User: What surface does this nanobody cover on its target, a GNAT family acetyltransferase from the Terrabacteria group?

Target: MHTIAVSACLLGVPCRYDGGSKPNEEVIRFLERHECEVIRICPEVMGGLSIPHPANEIQVREGKRVVCDIEGNDNTDAFEKGARIACERACEKGCTHAILKAKSPSCGVGKIYDGTFSGTLIPGDGVAADLLRTQGIALATEETFKDLFGSDFELDQ

Starting nanobody: EVQLLESGGGEVQPGGSLRLSCAASGFTVSSYYMSWYRQAPGKQREWVSTIKNDGSTDYAESVKGRFTISRDNAKNTLYLQMSSLRAEDTAVYYCARSNVGGLSDTFRMKLVWGQGTLVTVKP

Co-folded model of the target and the binder:
Amino acid sequence: MHTIAVSACLLGVPCRYDGGSKPNEEVIRFLERHECEVIRICPEVMGGLSIPHPANEIQVREGKRVVCDIEGNDNTDAFEKGARIACERACEKGCTHAILKAKSPSCGVGKIYDGTFSGTLIPGDGVAADLLRTQGIALATEETFKDLFGSDFELDQ
Amino acid sequence: EVQLLESGGGEVQPGGSLRLSCAASGFTVSSYYMSWYRQAPGKQREWVSTIKNDGSTDYAESVKGRFTISRDNAKNTLYLQMSSLRAEDTAVYYCARSNVGGLSDTFRMKLVWGQGTLVTVKP
């Protein structure tokens, strides 16, 4: 049995900053095919952000990572708190893998927005994704999980 | 106790139509993602269609435009309207409930299955 952390919006929870969700049928069917134990996470809500809230992007200010919304508010503490809670939950439940929402300032893996709110992507991980990676949890997004996790699950290891 | 009971299967000529029903008990159909799957002889069970708790729908490419999933919340029943049937649609059709609609943040992604109803499209 595989225990997997999953960004809650990919499972239809309306927890995105705009109050919507991004249910992903391919992720859902993958999890069902392998009968995974799922820990759904929404680090932004776990960190205390309301729904809705303005969009946030990661920026670097004076050599430090900050997470700021499009209105200029600094939400770094909330994002870091949410990442810690999500990571603790994943570790407590023995998660080995995570499927995270692509490009998210919390959950992005390998690519995130550049902090200019212009749609420009740069290499990087979201705040929660970064922390989960430090715990040895294998990360993918809804765009990459088939390629990255396919062999891990093919033999029901 | 959660139960799913499919009905409406039978034999049909190519190009024909059937309507499958799945009567649910022990839970509210509209609260969960509900799906149809099918299994042809000697093949793996494959996904056909899903209706989400918000009412939106999705379909496998092989059935898109020919099959319509729906539900009747008053009767707690899921439907699959099948038209333009082909020989390759011959299969046992299963109703399934996903646990994706629930309130828990930790859960098993295990489908709840019905017993199935056979659809045979004559050659």

Reply: It covers a helix bearing target Glu25, Ile28 and Glu32, and a strand from Glu37 to Arg40 that pairs with the binder's CDR3 backbone. Numbering is sequential along each chain, not an antibody scheme. Every structure and every change in binding described here is computed, not measured.

User: Trial 1 puts glycine in place of binder Ser104, arginine in place of Thr106 and serine in place of Arg108. The old residues touch target Arg40, Glu37 with Ile39, and Met1 with Glu35, respectively. Which way does affinity shift?

Reply: Downward, by prediction, so the parent, meaning the best design so far, stays. Arg106 pairs with target Glu37 but sits near the like-charged target Lys93, while Ser108 gives up a salt bridge to target Glu35. Either could contribute.

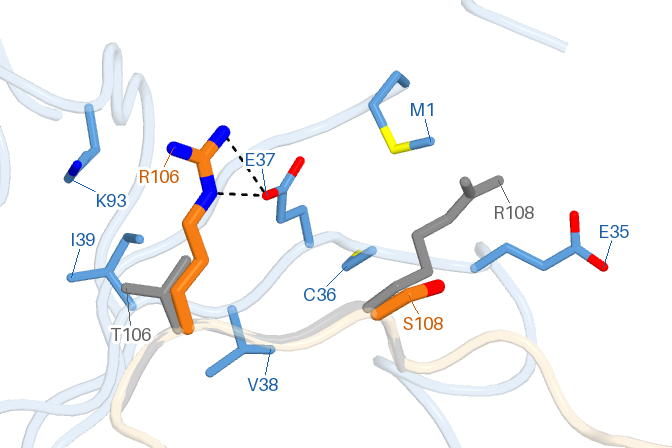
Arginine in place of Thr106 and serine in place of Arg108, with old side chains gray, new ones orange, and target residues including Glu35, Glu37 and Lys93 blue. Here and below, any dashes link polar atoms that lie close in one sampled model; the text follows the consensus of the predictions, so the two can differ.

User: Trial 2 puts isoleucine in place of Tyr33, which rests on target Ile28, and proline in place of Thr50, which grazes target Glu25. Harmful or helpful?

Reply: Harmful, as modelled. Ile33 hardly reaches target Ile28, and Pro50 has no lasting contact. Proline may also disturb the binder's own strand.

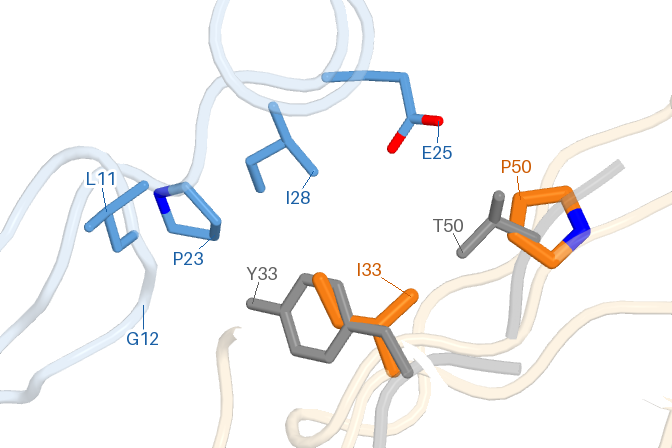
Isoleucine in place of Tyr33 and proline in place of Thr50, with target Glu25 and Ile28.

User: Trial 3 puts serine in place of Leu103, which has a backbone hydrogen bond to target Arg40, and isoleucine in place of Phe107, which lies against target Val38 and Arg40. Would the binder become poorer?

Reply: No, it is predicted to improve, and this becomes the parent. Both positions keep their backbone bonds, and Ile107 packs against target Arg40 alone. A beta-branched residue may suit the strand pairing, though neither substitution is tested separately.

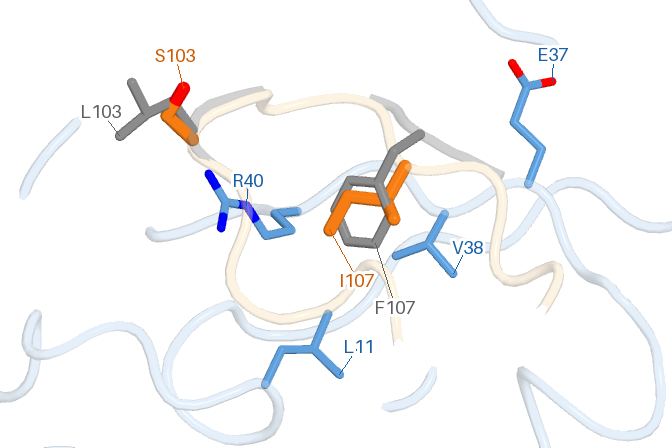
Isoleucine in place of Phe107 and serine in place of Leu103, with target Val38 and Arg40.

User: Trial 4 puts leucine in place of Tyr33, on target Ile28, and aspartate in place of Gly102, backbone-bonded to target Arg40. Should this be avoided?

Reply: Yes, predicted binding drops. Both contacts survive, but binder Asp105 loses its salt bridge to target Arg40. Perhaps replacing the flexible glycine shifts the loop.

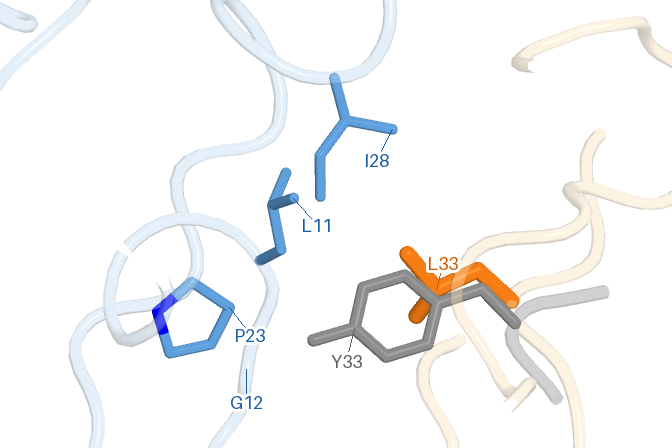
Leucine in place of Tyr33, with target Leu11 and Ile28.

User: Trial 5 puts lysine in place of Asp58, which skims target Glu25 and Arg29, and arginine in place of Leu111, which leans on target Glu32. Is it worse than the parent?

Reply: Yes, far worse by prediction. Arg111 gains a salt bridge to target Glu32, but binder Lys52 loses target Glu25 and binder Trp47 loses target Arg29. Lys58 may repel Lys52 and unsettle that patch.

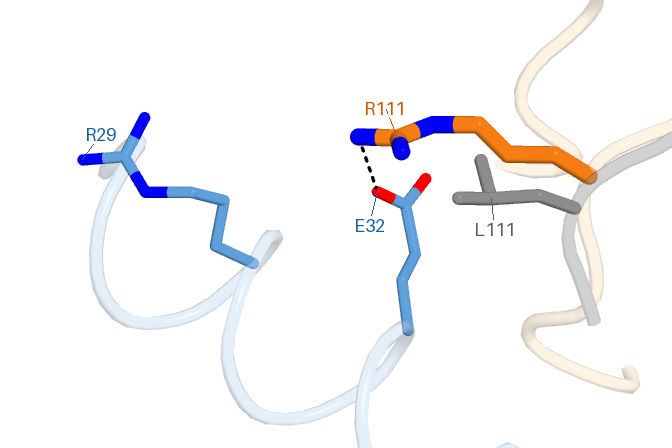
Arginine in place of Leu111, with target Arg29 and Glu32.

User: Trial 6 puts glutamate in place of Ser104 and tryptophan in place of Ile107. Both old residues contact target Arg40, and Ile107 also bonds to target Val38. Is it worth synthesizing for tighter binding?

Reply: No, it is expected to bind far worse. Trp107 reaches target Leu11, but binder Met109 comes off target Ile28, suggesting that the large ring displaces nearby packing.

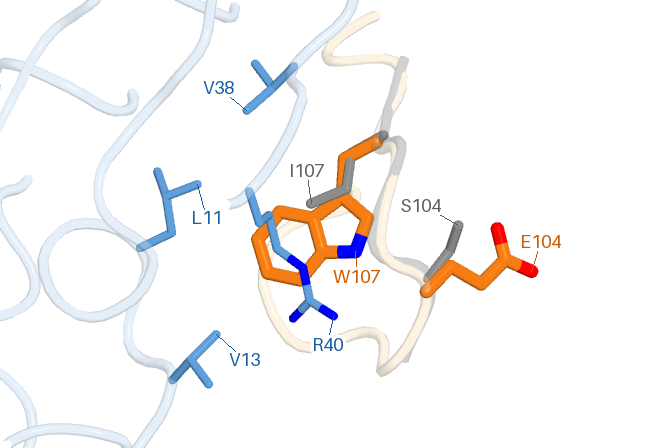
Tryptophan in place of Ile107 and glutamate in place of Ser104, with target Leu11, Val38 and Arg40.

User: Trial 7 puts lysine in place of Arg108, on target Met1, and leucine in place of Met109, nestled among target Ile28, Leu31, Glu32, Cys36 and Val38. Where does affinity go?

Reply: Predicted affinity falls. Lys108 adds contact with target Glu35, but Leu109 no longer packs against target Ile28 or Cys36, and binder Asp105 and Ile107 lose side-chain contacts with target Arg40. Methionine's flexible reach may fit better between helix and strand.

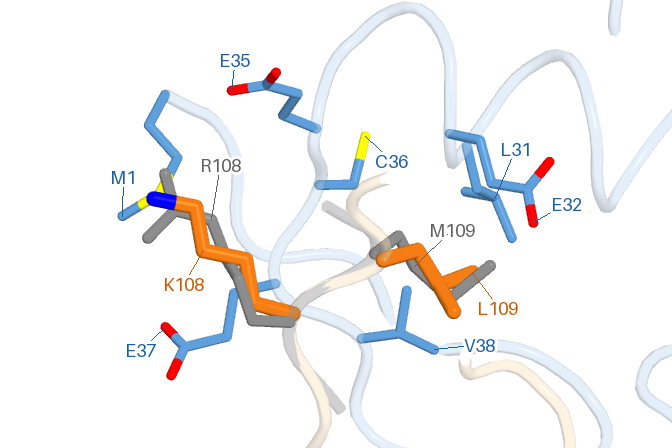
Leucine in place of Met109 and lysine in place of Arg108, with target Met1, Leu31 and Cys36.

User: Trial 8 puts tryptophan in place of Val100, on target Ile28, and leucine in place of Thr106, on target Glu37 and Ile39. Does that help or harm?

Reply: It harms computed binding. Those contacts persist and Trp100 adds target Leu11, but binder Asp105 loses its bridge to target Arg40. Extra bulk, or losing threonine's strand preference, may be responsible.

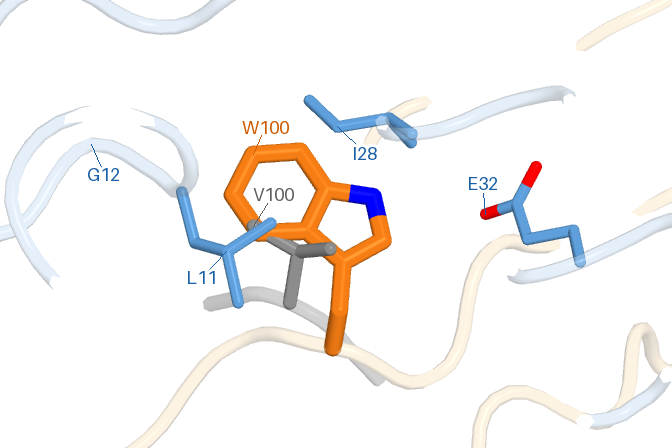
Tryptophan in place of Val100, with target Leu11 and Ile28.

User: Trial 9 puts tryptophan in place of Ser103, backbone-bonded to target Arg40, and again leucine in place of Thr106, on target Glu37 and Ile39. Would binding be poorer?

Reply: Yes, as modelled. Leu106 keeps its contacts, but Trp103 only brushes target Arg40, and binder Asp105's bridge again disappears. The recurring leucine is a suspect, though never isolated.

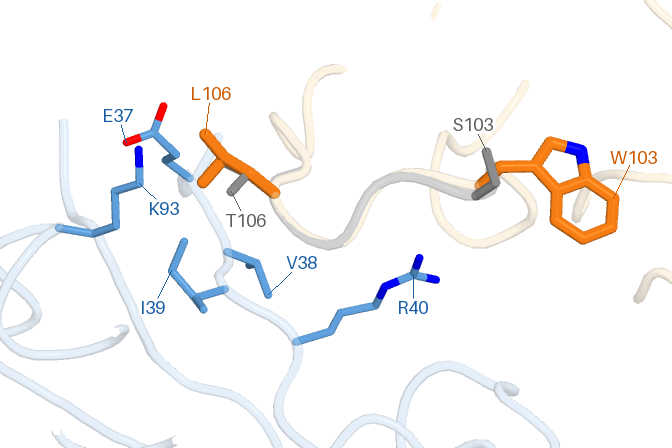
Leucine in place of Thr106 and tryptophan in place of Ser103, with target Glu37, Ile39 and Arg40.

User: Trial 10 puts tyrosine in place of Ser98, hydrogen-bonded to target Glu32, and glutamate in place of Val100, on target Ile28. Is this one to avoid?

Reply: Yes, predicted binding falls sharply. No reliable arrangement of the complex emerges, so contacts cannot explain it. Crowding by tyrosine and charge on a hydrophobic patch are plausible causes.

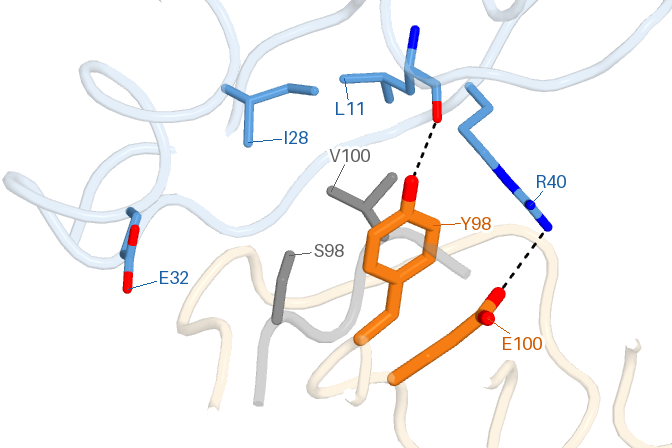
Tyrosine in place of Ser98 and glutamate in place of Val100, with target Ile28 and Glu32.

User: Trial 11 puts tyrosine in place of both Lys52, salt-bridged to target Glu25, and Ser103, backbone-bonded to target Arg40. Does it bind worse than the parent?

Reply: No, it is predicted to bind better and becomes the parent. Tyr52 lies on target Pro23, and Tyr103 keeps the backbone bond. Binder Tyr33 gains packing and a hydrogen bond with target Leu11, and binder Arg108 bridges to target Glu35. These gains may outweigh the lost charge pair.

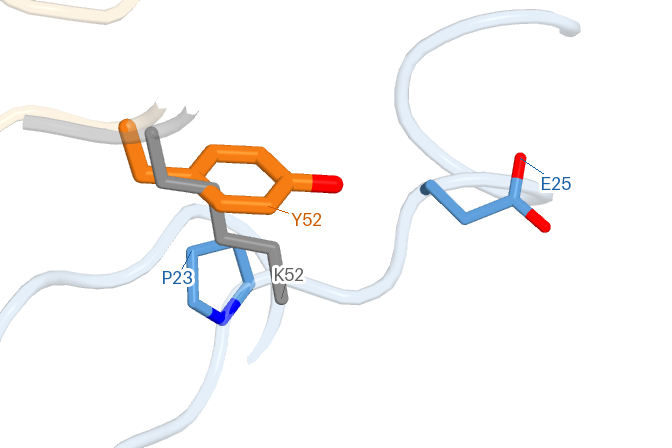
Tyrosine in place of Lys52, with target Pro23 and Glu25.

User: Trial 12 puts threonine in place of Asn53, leucine in place of Val100 and glutamate in place of Asp105. Asn53 has no stable contact, Val100 now touches target Leu11, and Asp105 bonds to target Arg40's backbone while bridging to target Arg89. Is it worth making?

Reply: Yes, tighter binding is expected, and it becomes the parent. Leu100 spans target Leu11 and Ile28, Glu105 keeps aspartate's contacts, and Thr53 stays uninvolved. Fuller hydrophobic packing may explain the gain, but the substitutions come together.

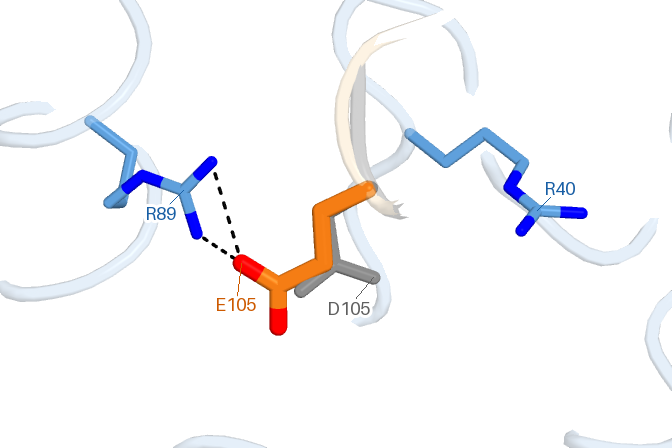
Glutamate in place of Asp105, with target Arg40 and Arg89.

User: Trial 13 puts methionine in place of Tyr52, on target Pro23, and glycine in place of Ile107, which contacts target Val38 and Arg40. Which way does affinity move?

Reply: Steeply downward, by prediction. Met52 still touches target Pro23, and Gly107 keeps the backbone bond to target Val38 but loses the packing on target Arg40. Binder Tyr103, Thr106 and Met109 also shed contacts, suggesting that glycine loosens the strand.

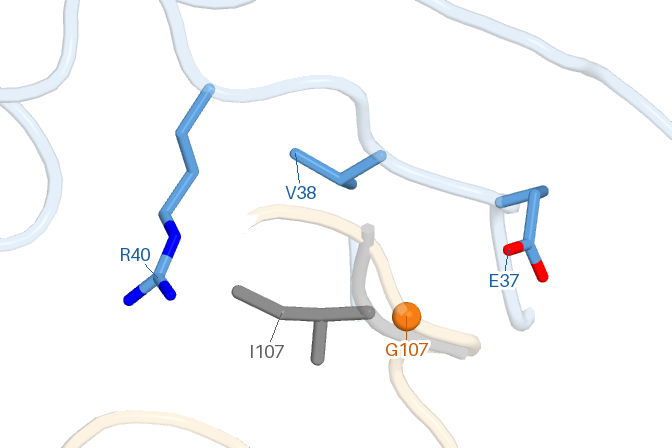
Glycine in place of Ile107, with target Val38 and Arg40.

User: Trial 14 puts lysine in place of Leu100, aspartate in place of Ile107 and arginine in place of Lys110. The old residues meet target Leu11 with Ile28, Val38 with Arg40, and Glu35, respectively. Helpful or harmful?

Reply: Very harmful, as computed, and the binder's placement is too uncertain to read contacts. Charging two hydrophobic positions is a likelier cause than the conservative arginine.

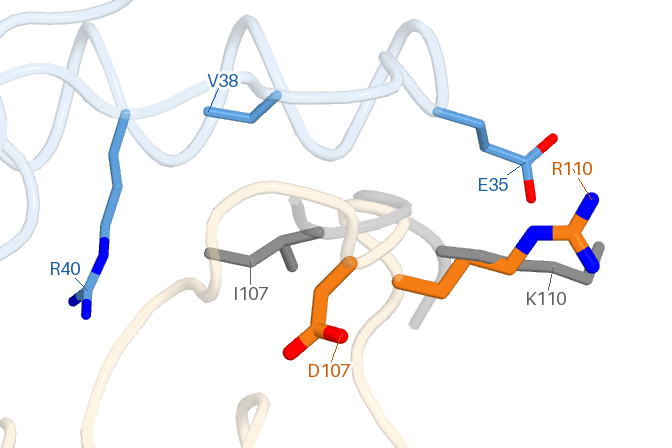
Aspartate in place of Ile107 and arginine in place of Lys110, with target Glu35, Val38 and Arg40.

User: Trial 15 puts serine in place of Gly102, backbone-bonded to target Arg40, and phenylalanine in place of Ile107, beside target Val38 and Arg40. Would that make a poorer binder?

Reply: Yes, by prediction. Phe107 adds packing against target Val38, but Ser102 loses the bond to target Arg40. The loop may need glycine's flexibility, or the strand may prefer isoleucine.

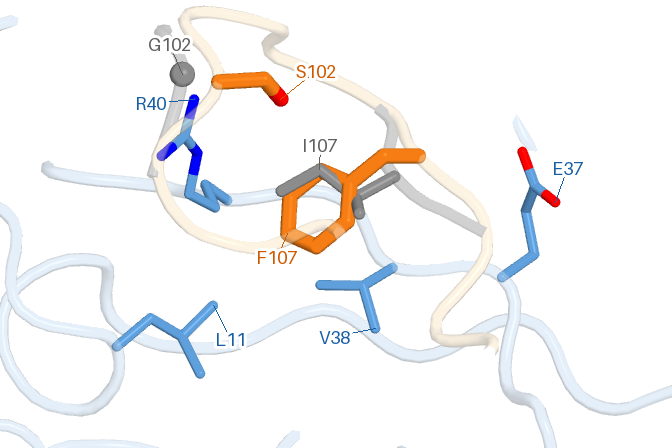
Phenylalanine in place of Ile107 and serine in place of Gly102, with target Val38 and Arg40.

User: Which design is best overall?

Reply: The one from trial 12, predicted to bind far better than the start. It carries Tyr52, Thr53, Leu100, Tyr103, Glu105 and Ile107.

Final nanobody: EVQLLESGGGEVQPGGSLRLSCAASGFTVSSYYMSWYRQAPGKQREWVSTIYTDGSTDYAESVKGRFTISRDNAKNTLYLQMSSLRAEDTAVYYCARSNLGGYSETIRMKLVWGQGTLVTVKP

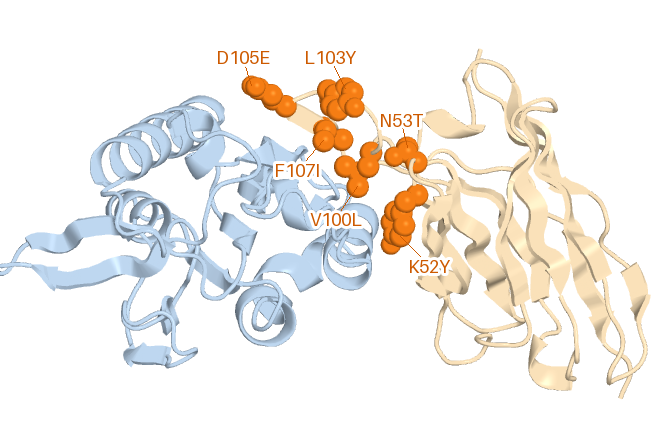
The whole final complex, with the target pale blue, the binder pale orange and side chains that differ from the start as orange spheres.

User: What does this target want from a binder?

Reply: The predictions favor a CDR3 whose backbone at 105, 107 and 109 pairs with target Arg40, Val38 and Cys36. On the binder, they favor flexible Gly102, an acid at 105, beta-branched Thr106 and Ile107, and long, hydrophobic Met109. Around these, small Ser98 bonds to target Glu32, Leu100 and Tyr33 meet target Leu11 and Ile28, and Tyr52 covers target Pro23.

They disfavor charge at binder positions 100 and 107, glycine or tryptophan at 107, bulk at 98, and positive charges at 58 and 111 together. Every trial combines substitutions, so each single-position preference remains an inference.